# Engineering an antibody Fv against a CPCC family cysteine-rich protein

The target, a CPCC family protein from an unclassified Phenylobacterium: MTAETERTPSWPCACCGCATLKFSPWEDGHEGCPVCCWTDDQVQSRDPNFPGGANDVSLSEARENYRKLGVSDPQWIAYARPPRPDETPV

The starting Fv: VH: EVQLQQSGPGLVKPSQTLSLTCAISGDSIIGDFIFWNWIRQSPSRGLEWLGRTRYDGRVTNDYAVSVKSRITINPDTSKNQFSLQLNSVTPEDTAVYYCARIARIIAGKKSRFVADVWGQGTMVTVSS VL: QAVVTQPASVSGSPGQSITISCTGTSSDVRYFGSVSWYQQHPGKAPKLIIYENSERPSGISYRFSGSKSGNTASLTISGLQAEDEANYYCSSDASGTSFGGGTKVTVL

Predicted structure:
């Protein structure tokens, strides 16, 4: 846990594209994006239409939800936040 | 074992400010997916969420519409605690006040948010 | 304004089963997320007894079970005992931290 909390976020979230993740999507950690609440999942990243895994919706659906609502899944709407300037995609 | 220990006065006069503190042990107030909440309970309203703070290097606060004009929640990272200030109280603010943690967990393979730790409660009476 | 609703009271005899409903008020069921249930005895803080609709934290009796279908979640207490007399609150993740009005369980 201490190594995770000491890394600077630099990896884009597969759902929202914001630079919010401290670990690459191919590392085993199920890291959560604080902007859109997507949980990083290797299977869903590899197959964007797969609806299982750490998230209740596929990555494709999560991306559409983010575009429309600012969150990967409507059930998490209360936990999402806007990206910070240093988190936005370039 | 995460524990939340509340402190603050139990009697507040009308028009004054209610001020409570929640001290955190066994966890850090700093976290991407940890929300520190104030919830109150009265016979007439039941459990009523008042607001929360999240500190992940920057503070993000959300407050219930019903109290938004009177409430402030502040994290104190140096003391690992967070506070509630509710201004201009009336007898209708008489309640038991709780602090609670809502955290992201991985349950099985799924990510979920749960209110798994509560403070002991502080009875606050607003009366002259 | 409640985002979820519960009956005000439910009663049962010792040894029987009772069920408490928790219904989302939003017409869009996608906003009715996973449900948590809390038990509260008088003078005590609420205690989490069910999360993710049906999961029990460590130390919670198997007599407590939960389910969710559509816009309604249910908490069932089987083998009702005197110590189950308490208030029970539901909360939905989609509601953030909004709680139901609570259900008083009375053991007859």
């Amino acid at each position: 846990m201490t190594a995770e909390t000491e890394r600077t976020p630099s990896w884009p979230c597969a759902c929202c594209g914001c630079a919010t993740l401290k670990f690459s999507p191919w590392e085993d950690g199920h890291e959560g994006c604080p902007v859109c609440c997507w949980t990083d999942d290797q299977v869903q990243s590899r197959d964007p239409n797969f609806p299982g895994g750490a998230n209740d919706v596929s990555l494709s659906e999560a991306r559409e939800n983010y575009r429309k609502l600012g969150v990967s899944d409507p059930q998490w709407i209360a936990y999402a936040r806007p990206p910070r300037p240093d988190e936005t995609p370039v | 074992e995460v524990q939340l220990q509340q402190s603050g006065p139990g009697l507040v006069k009308p028009s004054q400010t209610l001020s409570l503190t929640c001290a955190i042990s066994g966890d850090s107030i700093i976290g991407d997916f940890i929300f520190w909440n104030w919830i109150r309970q009265s016979p007439s309203r039941g459990l009523e969420w008042l607001g929360r703070t999240r500190y992940d290097g920057r503070v993000t606060n959300d407050y219930a519409v019903s109290v938004k004009s009177r409430i402030t929640i502040n994290p104190d990272t140096s003391k690992n605690q967070f506070s509630l200030q509710l201004n201009s109280v009336t007898p209708e603010d008489t309640a038991v006040y709780y602090c609670a943690r809502i955290a992201r967990i991985i349950a099985g393979k799924k990510s979920r948010f749960v209110a798994d730790v509560w403070g002991q409660g502080t009875m606050v009476t607003v009366s002259s | 304004q409640a985002v979820v609703t519960q009956p005000a009271s439910v009663s049962g005899s010792p040894g029987q089963s009772i069920t408490i409903s928790c219904t989302g008020t939003s017409s869009d069921v996608r906003y009715f997320g996973s449900v948590s249930w809390y038990q509260q005895h008088p003078g005590k803080a609420p205690k989490l007894i069910i999360y993710e609709n049906s999961e029990r934290p460590s130390g919670i009796s198997y007599r407590f079970s939960g389910s969710k279908s559509g816009n309604t979640a249910s908490l069932t207490i089987s083998g009702l005992q005197a110590e189950d007399e308490a208030n029970y609150y539901c909360s939905s993740d989609a509601s953030g931290t909004s709680f139901g009005g609570g259900t008083k369980v009375t053991v007859l």

The site combined loops around H30–T39 and G53–D56 with the partly helical stretch D73–R84. The heavy chain covered P34, W76 and Y79 and formed salt bridges to D56, R81 and R84, while the light chain met P74 and Q75.

Nothing here was measured: all structures were predicted, and every binding outcome was inferred from them. Numbering runs sequentially along each chain. Antibody residues are marked heavy or light, and unmarked residues belong to the target. Each round was compared with the reference, the best design up to that point.

## Round 1

Following heavy R54L, the target was predicted to be bound about as well as by the reference, which stayed. The CDR-H2 arginine had hydrogen-bonded to the P34 and Y79 backbones and packed against the like-charged R81. Leucine made no lasting contact, so relief from repulsion may have offset the lost bonds.

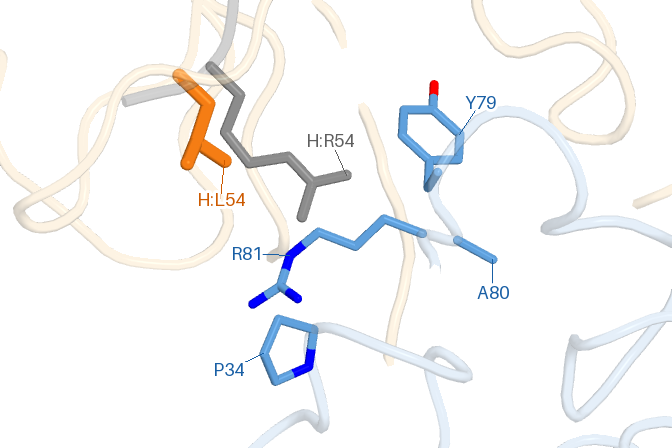
Heavy R54L near P34, Y79 and R81, with the old side chain gray, the new one orange and target residues blue. In every panel, a dashed line is a polar contact in that particular model; the text counts only contacts that most of the models share.

## Round 2

In the heavy I106V + heavy S111D + light G96P variant, the modelled hold on the target was far weaker, with no reliable pose. Heavy I106 and light G96 had been peripheral, whereas heavy S111, in CDR-H3, had hydrogen-bonded to T39 and A54. Burying a charge there could be costly, although no mutation was isolated.

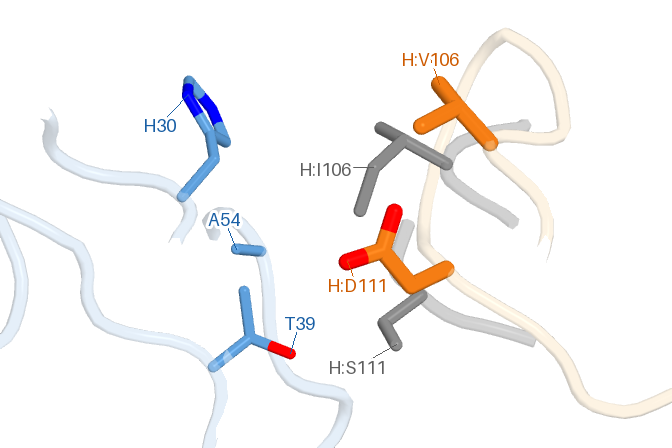
Heavy S111D and heavy I106V with H30, T39 and A54.

## Round 3

Given heavy F33L, binding was expected to improve, and this variant became the reference. The CDR-H1 phenylalanine had covered G32, C33, P34 and C37; leucine kept G32 and P34. The smaller side chain perhaps let its surroundings settle, since heavy D32 reached P34, heavy R104 reached G32, and heavy D56 gained a backbone hydrogen bond to R84.

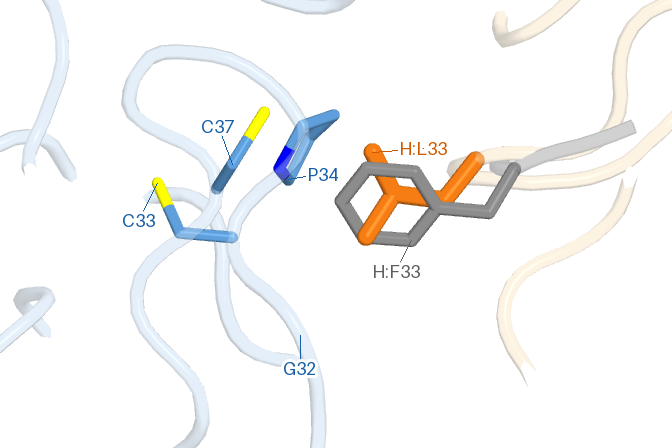
Heavy F33L beside G32, C33, P34 and C37.

## Round 4

Where heavy I102S was made, predicted affinity fell sharply, and the complex could not be modelled with confidence. This CDR-H3 isoleucine had packed against Y79. Small, polar serine probably could not replace its nonpolar contact with the ring.

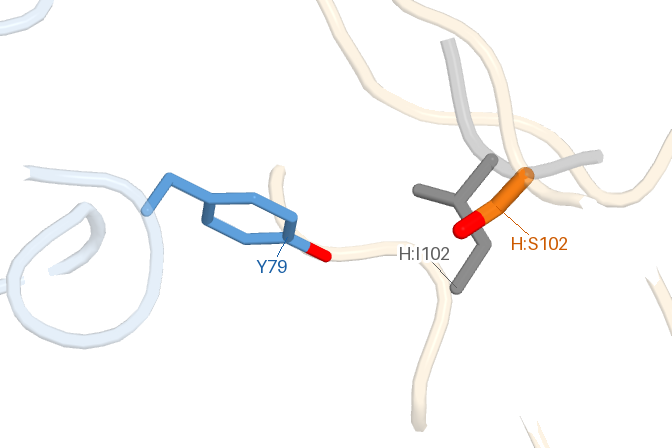
Heavy I102S next to Y79.

## Round 5

In simulations of the complex, heavy L33K + heavy F113K + light A94W was predicted to bind far less favorably than the reference and lacked a dependable pose. Lysines replaced hydrophobic residues lying against G32 and P34 (heavy L33) and against W76 and Y79 (heavy F113). Tryptophan added bulk where light A94 had only grazed Q75, I77 and A78. Buried charge or crowding could have been responsible.

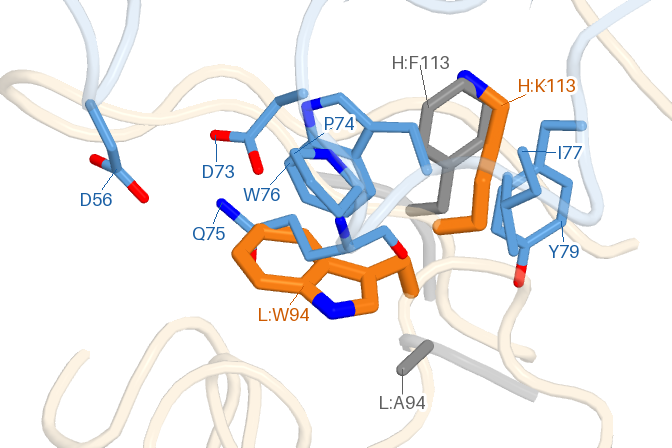
Light A94W and heavy F113K, laid onto the earlier design's pose, with D56, D73–I77 and Y79.

## Round 6

Following heavy F113Y, the target was predicted to be bound far worse, with no convincing placement of the antibody. The phenylalanine in CDR-H3 had nestled against W76 and Y79. Tyrosine adds only a hydroxyl, suggesting that this aromatic patch lacked either room or a hydrogen-bond partner for it.

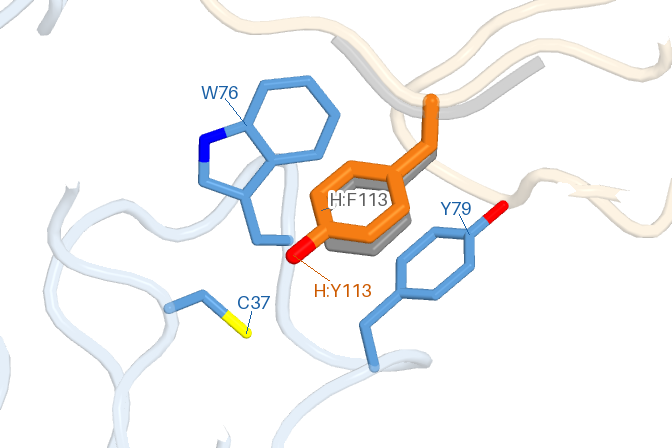
Heavy F113Y among C37, W76 and Y79.

## Round 7

In the heavy D32H + heavy L33F + heavy I102V variant, the computed hold was far weaker. Histidine removed a negative charge near E31 and hydrogen-bonded to R81, and phenylalanine lay on G32 and C33, but valine hardly reached Y79. The pose shifted, breaking the heavy R54 bond to P34 and the heavy D56 salt bridge to R84. Shortening heavy I102 plausibly contributed, as in round 4.

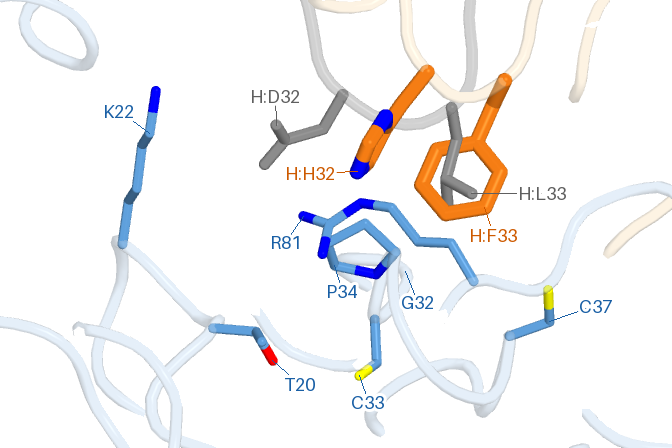
Heavy L33F and heavy D32H near G32, P34, C37 and R81.

## Round 8

Given heavy S111M, binding was expected to be essentially unaltered, and the reference stayed. Methionine exchanged serine's contacts with T39 for packing on W76, while preserving the backbone hydrogen bond to A54. The serine hydroxyl therefore seemed replaceable.

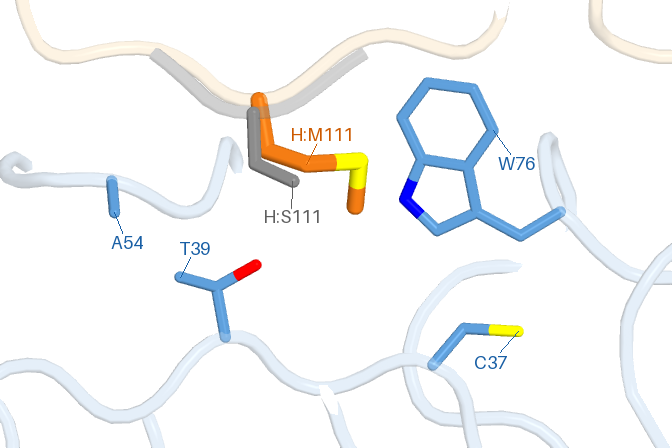
Heavy S111M with C37, T39, A54 and W76.

## Round 9

Where heavy I102F + heavy R112D + light A94L were introduced, predicted affinity dropped steeply, leaving no trustworthy pose. Heavy R112, in CDR-H3, had packed on W76 and paired with the target's D56, which aspartate might repel. The other mutations could have crowded Y79 and the Q75–A78 stretch, but the effects were inseparable.

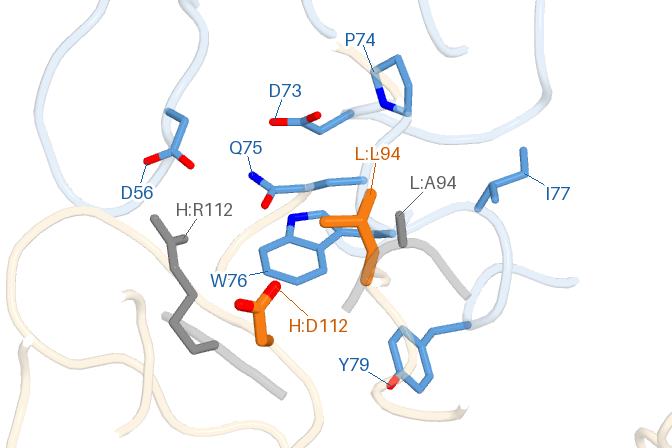
Light A94L and heavy R112D, laid onto the earlier design's pose, near D56, Q75, W76 and I77.

## Round 10

In simulations, heavy R58L + heavy S111Y + heavy R112W was computed to bind far less favorably than the reference. Leucine still packed on R84, and tryptophan on W76, but the salt bridge from heavy R112 to D56 vanished. Tyrosine lay against H30 and T39 without serine's hydrogen bonds, while heavy R104 left G32 and heavy I106 left H30. The added rings may have disturbed CDR-H3.

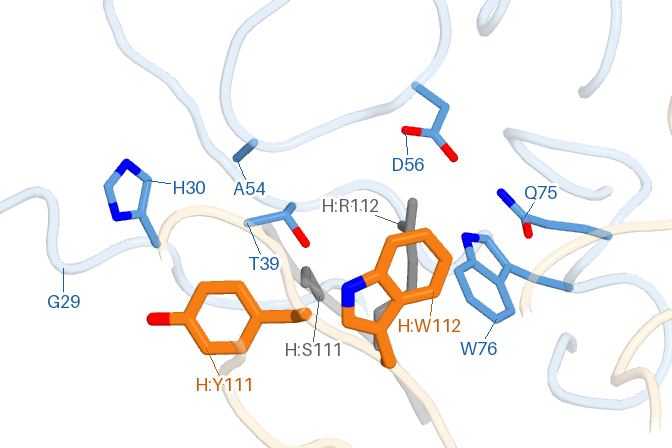
Heavy S111Y and heavy R112W with H30, T39, A54, D56 and W76.

## Round 11

Following heavy R52N, the target was predicted to be bound about equally well, so the reference was retained. Arginine had reached from CDR-H2 to the A78 backbone, whereas the shorter asparagine found no consistent partner. That hydrogen bond apparently contributed little.

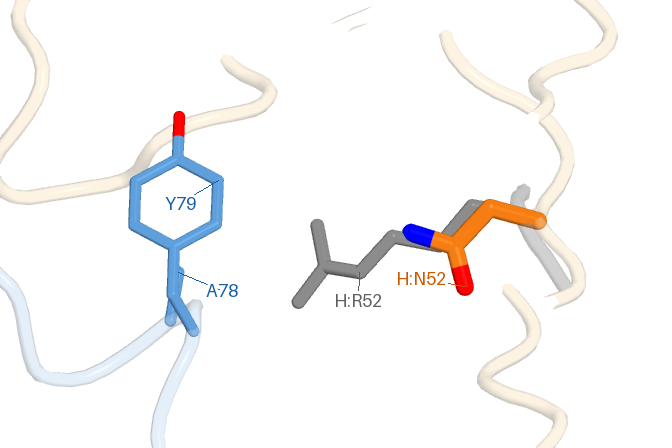
Heavy R52N beside A78 and Y79.

## Round 12

In the heavy L33N + heavy S111M + light A94S variant, the modelled hold was weaker. Asparagine only brushed G32, methionine packed on C37, T39 and W76, and serine skimmed W76. Despite new polar contacts to R84 and D86, heavy D32 left P34 and heavy I102 left Y79. Because heavy S111M alone had been neutral, lost hydrophobic packing at heavy position 33 was a plausible cause.

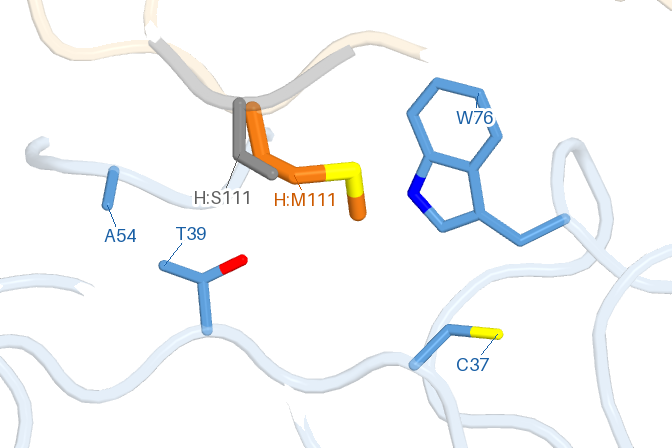
Heavy S111M against C37, T39, A54 and W76.

## Round 13

Given heavy L33F + heavy R104M + light D93E, binding was expected to be greatly diminished. Phenylalanine regained its original contacts, but methionine could not reproduce the hydrogen bonds from heavy R104, in CDR-H3, to T39 and the H30 backbone. Glutamate also loosened the packing of light position 93 on W76. Both losses may have compounded the reversal of round 3.

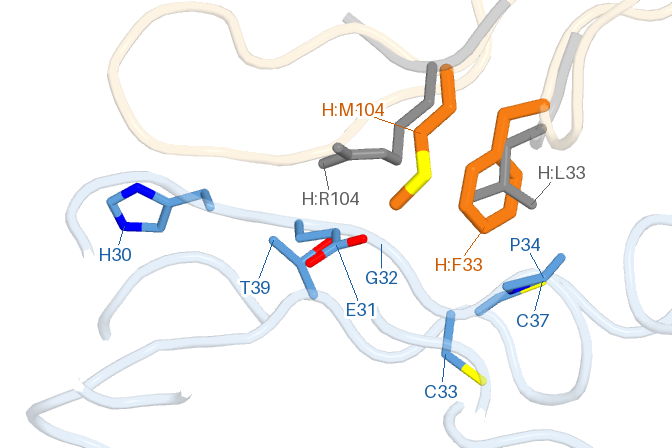
Heavy L33F and heavy R104M with H30–P34, C37 and T39.

## Round 14

Where heavy I106F + light D93P + light G96S were made, predicted affinity climbed, and all three entered the reference. Phenylalanine extended the CDR-H3 contact with H30 to T39. In CDR-L3, proline kept the packing on W76 without a charge, while serine remained marginal near A78 and Y79. Heavy F113 gained C37 and CDR-L1 added contacts to Q75 and I77, although heavy D32 and heavy R104 lost some packing. Better nonpolar fit or a stiffer loop may have helped, but no single mutation could be credited.

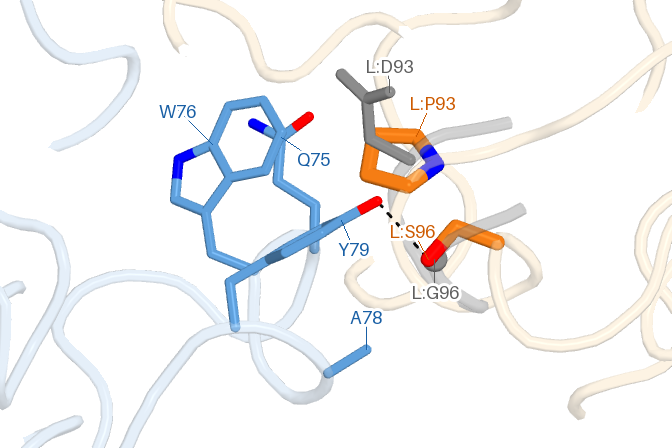
Light D93P and light G96S near Q75, W76, A78 and Y79.

## Round 15

In simulations, heavy R52Y + heavy R58E + heavy R112H was predicted to bind more favorably and became the reference. Tyrosine preserved the hydrogen bond to A78. Glutamate still packed on R84, removing a like-charge pairing but forfeiting a salt bridge to D86. Histidine gave up the contacts with D56 and W76, while heavy F106 gained A54 and heavy R104 regained G32. Reduced repulsion may have helped; in this combination, heavy R112 was evidently dispensable.

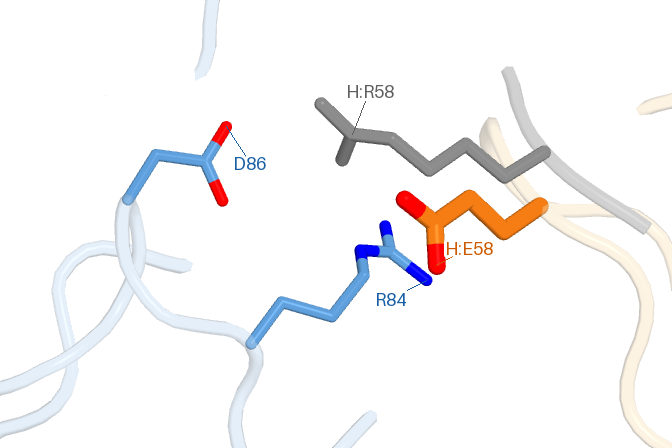
Heavy R58E with R84 and D86.

## Round 16

Following heavy D56F + heavy K109V + heavy S111F, the target was predicted to be bound far worse. Heavy F56 lost the salt bridges to R81 and R84, although heavy D32 picked up both partners. Valine packed on G53, which lysine had only grazed. Heavy F111 lay on H30 and T39 without the A54 backbone bond, echoing round 10. Either new ring could have been harmful.

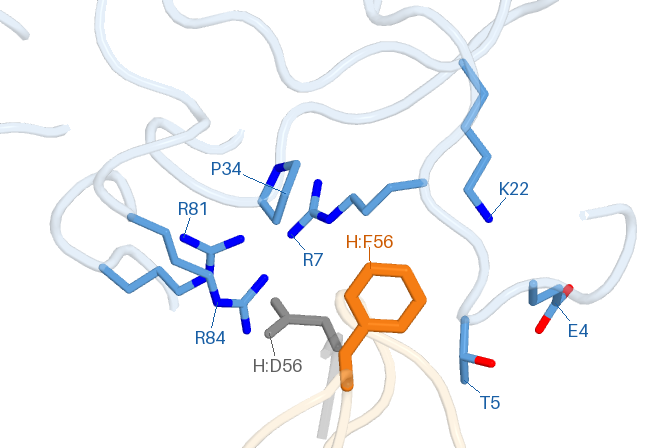
Heavy D56F near P34, R81 and R84.

## The final design

The overall best came from round 15 and was predicted to bind far better than the starting Fv. It carried heavy F33L + R52Y + R58E + I106F + R112H and light D93P + G96S.

Final sequence: VH: EVQLQQSGPGLVKPSQTLSLTCAISGDSIIGDLIFWNWIRQSPSRGLEWLGYTRYDGEVTNDYAVSVKSRITINPDTSKNQFSLQLNSVTPEDTAVYYCARIARIFAGKKSHFVADVWGQGTMVTVSS VL: QAVVTQPASVSGSPGQSITISCTGTSSDVRYFGSVSWYQQHPGKAPKLIIYENSERPSGISYRFSGSKSGNTASLTISGLQAEDEANYYCSSPASSTSFGGGTKVTVL

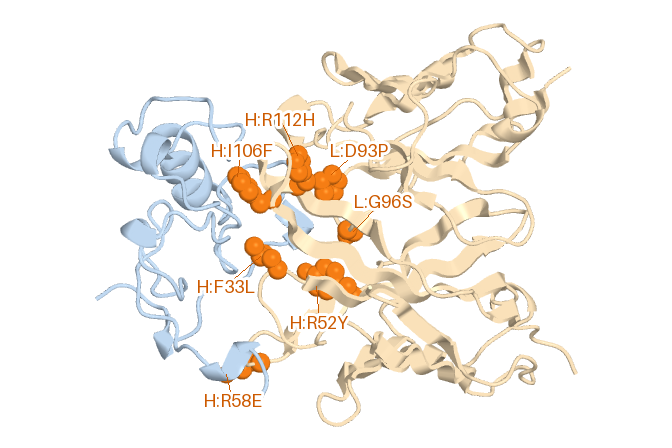
The final complex, with the target pale blue, the antibody pale orange and side chains differing from the start as orange spheres.

## What the target wants

The predictions favored closely fitted nonpolar side chains: heavy I102 on Y79, heavy F113 on W76 and Y79, and leucine rather than phenylalanine at heavy position 33, over G32 and P34. Polar replacements for heavy I102 or heavy F113, even one added hydroxyl, were strongly disfavored.

Around this core, combined mutations gave less certain support for heavy R104 bonding to H30 and T39, heavy D56 pairing with R81 and R84, heavy F106 against H30, and light P93 against W76. They also favored glutamate over arginine at heavy position 58, beside R84.

Heavy positions 52 and 54 tolerated losing their hydrogen bonds. Heavy position 111 accepted serine or methionine, both of which kept the backbone bond to A54. Aspartate and aromatic rings there appeared only in variants predicted to bind far worse, and seemed best avoided.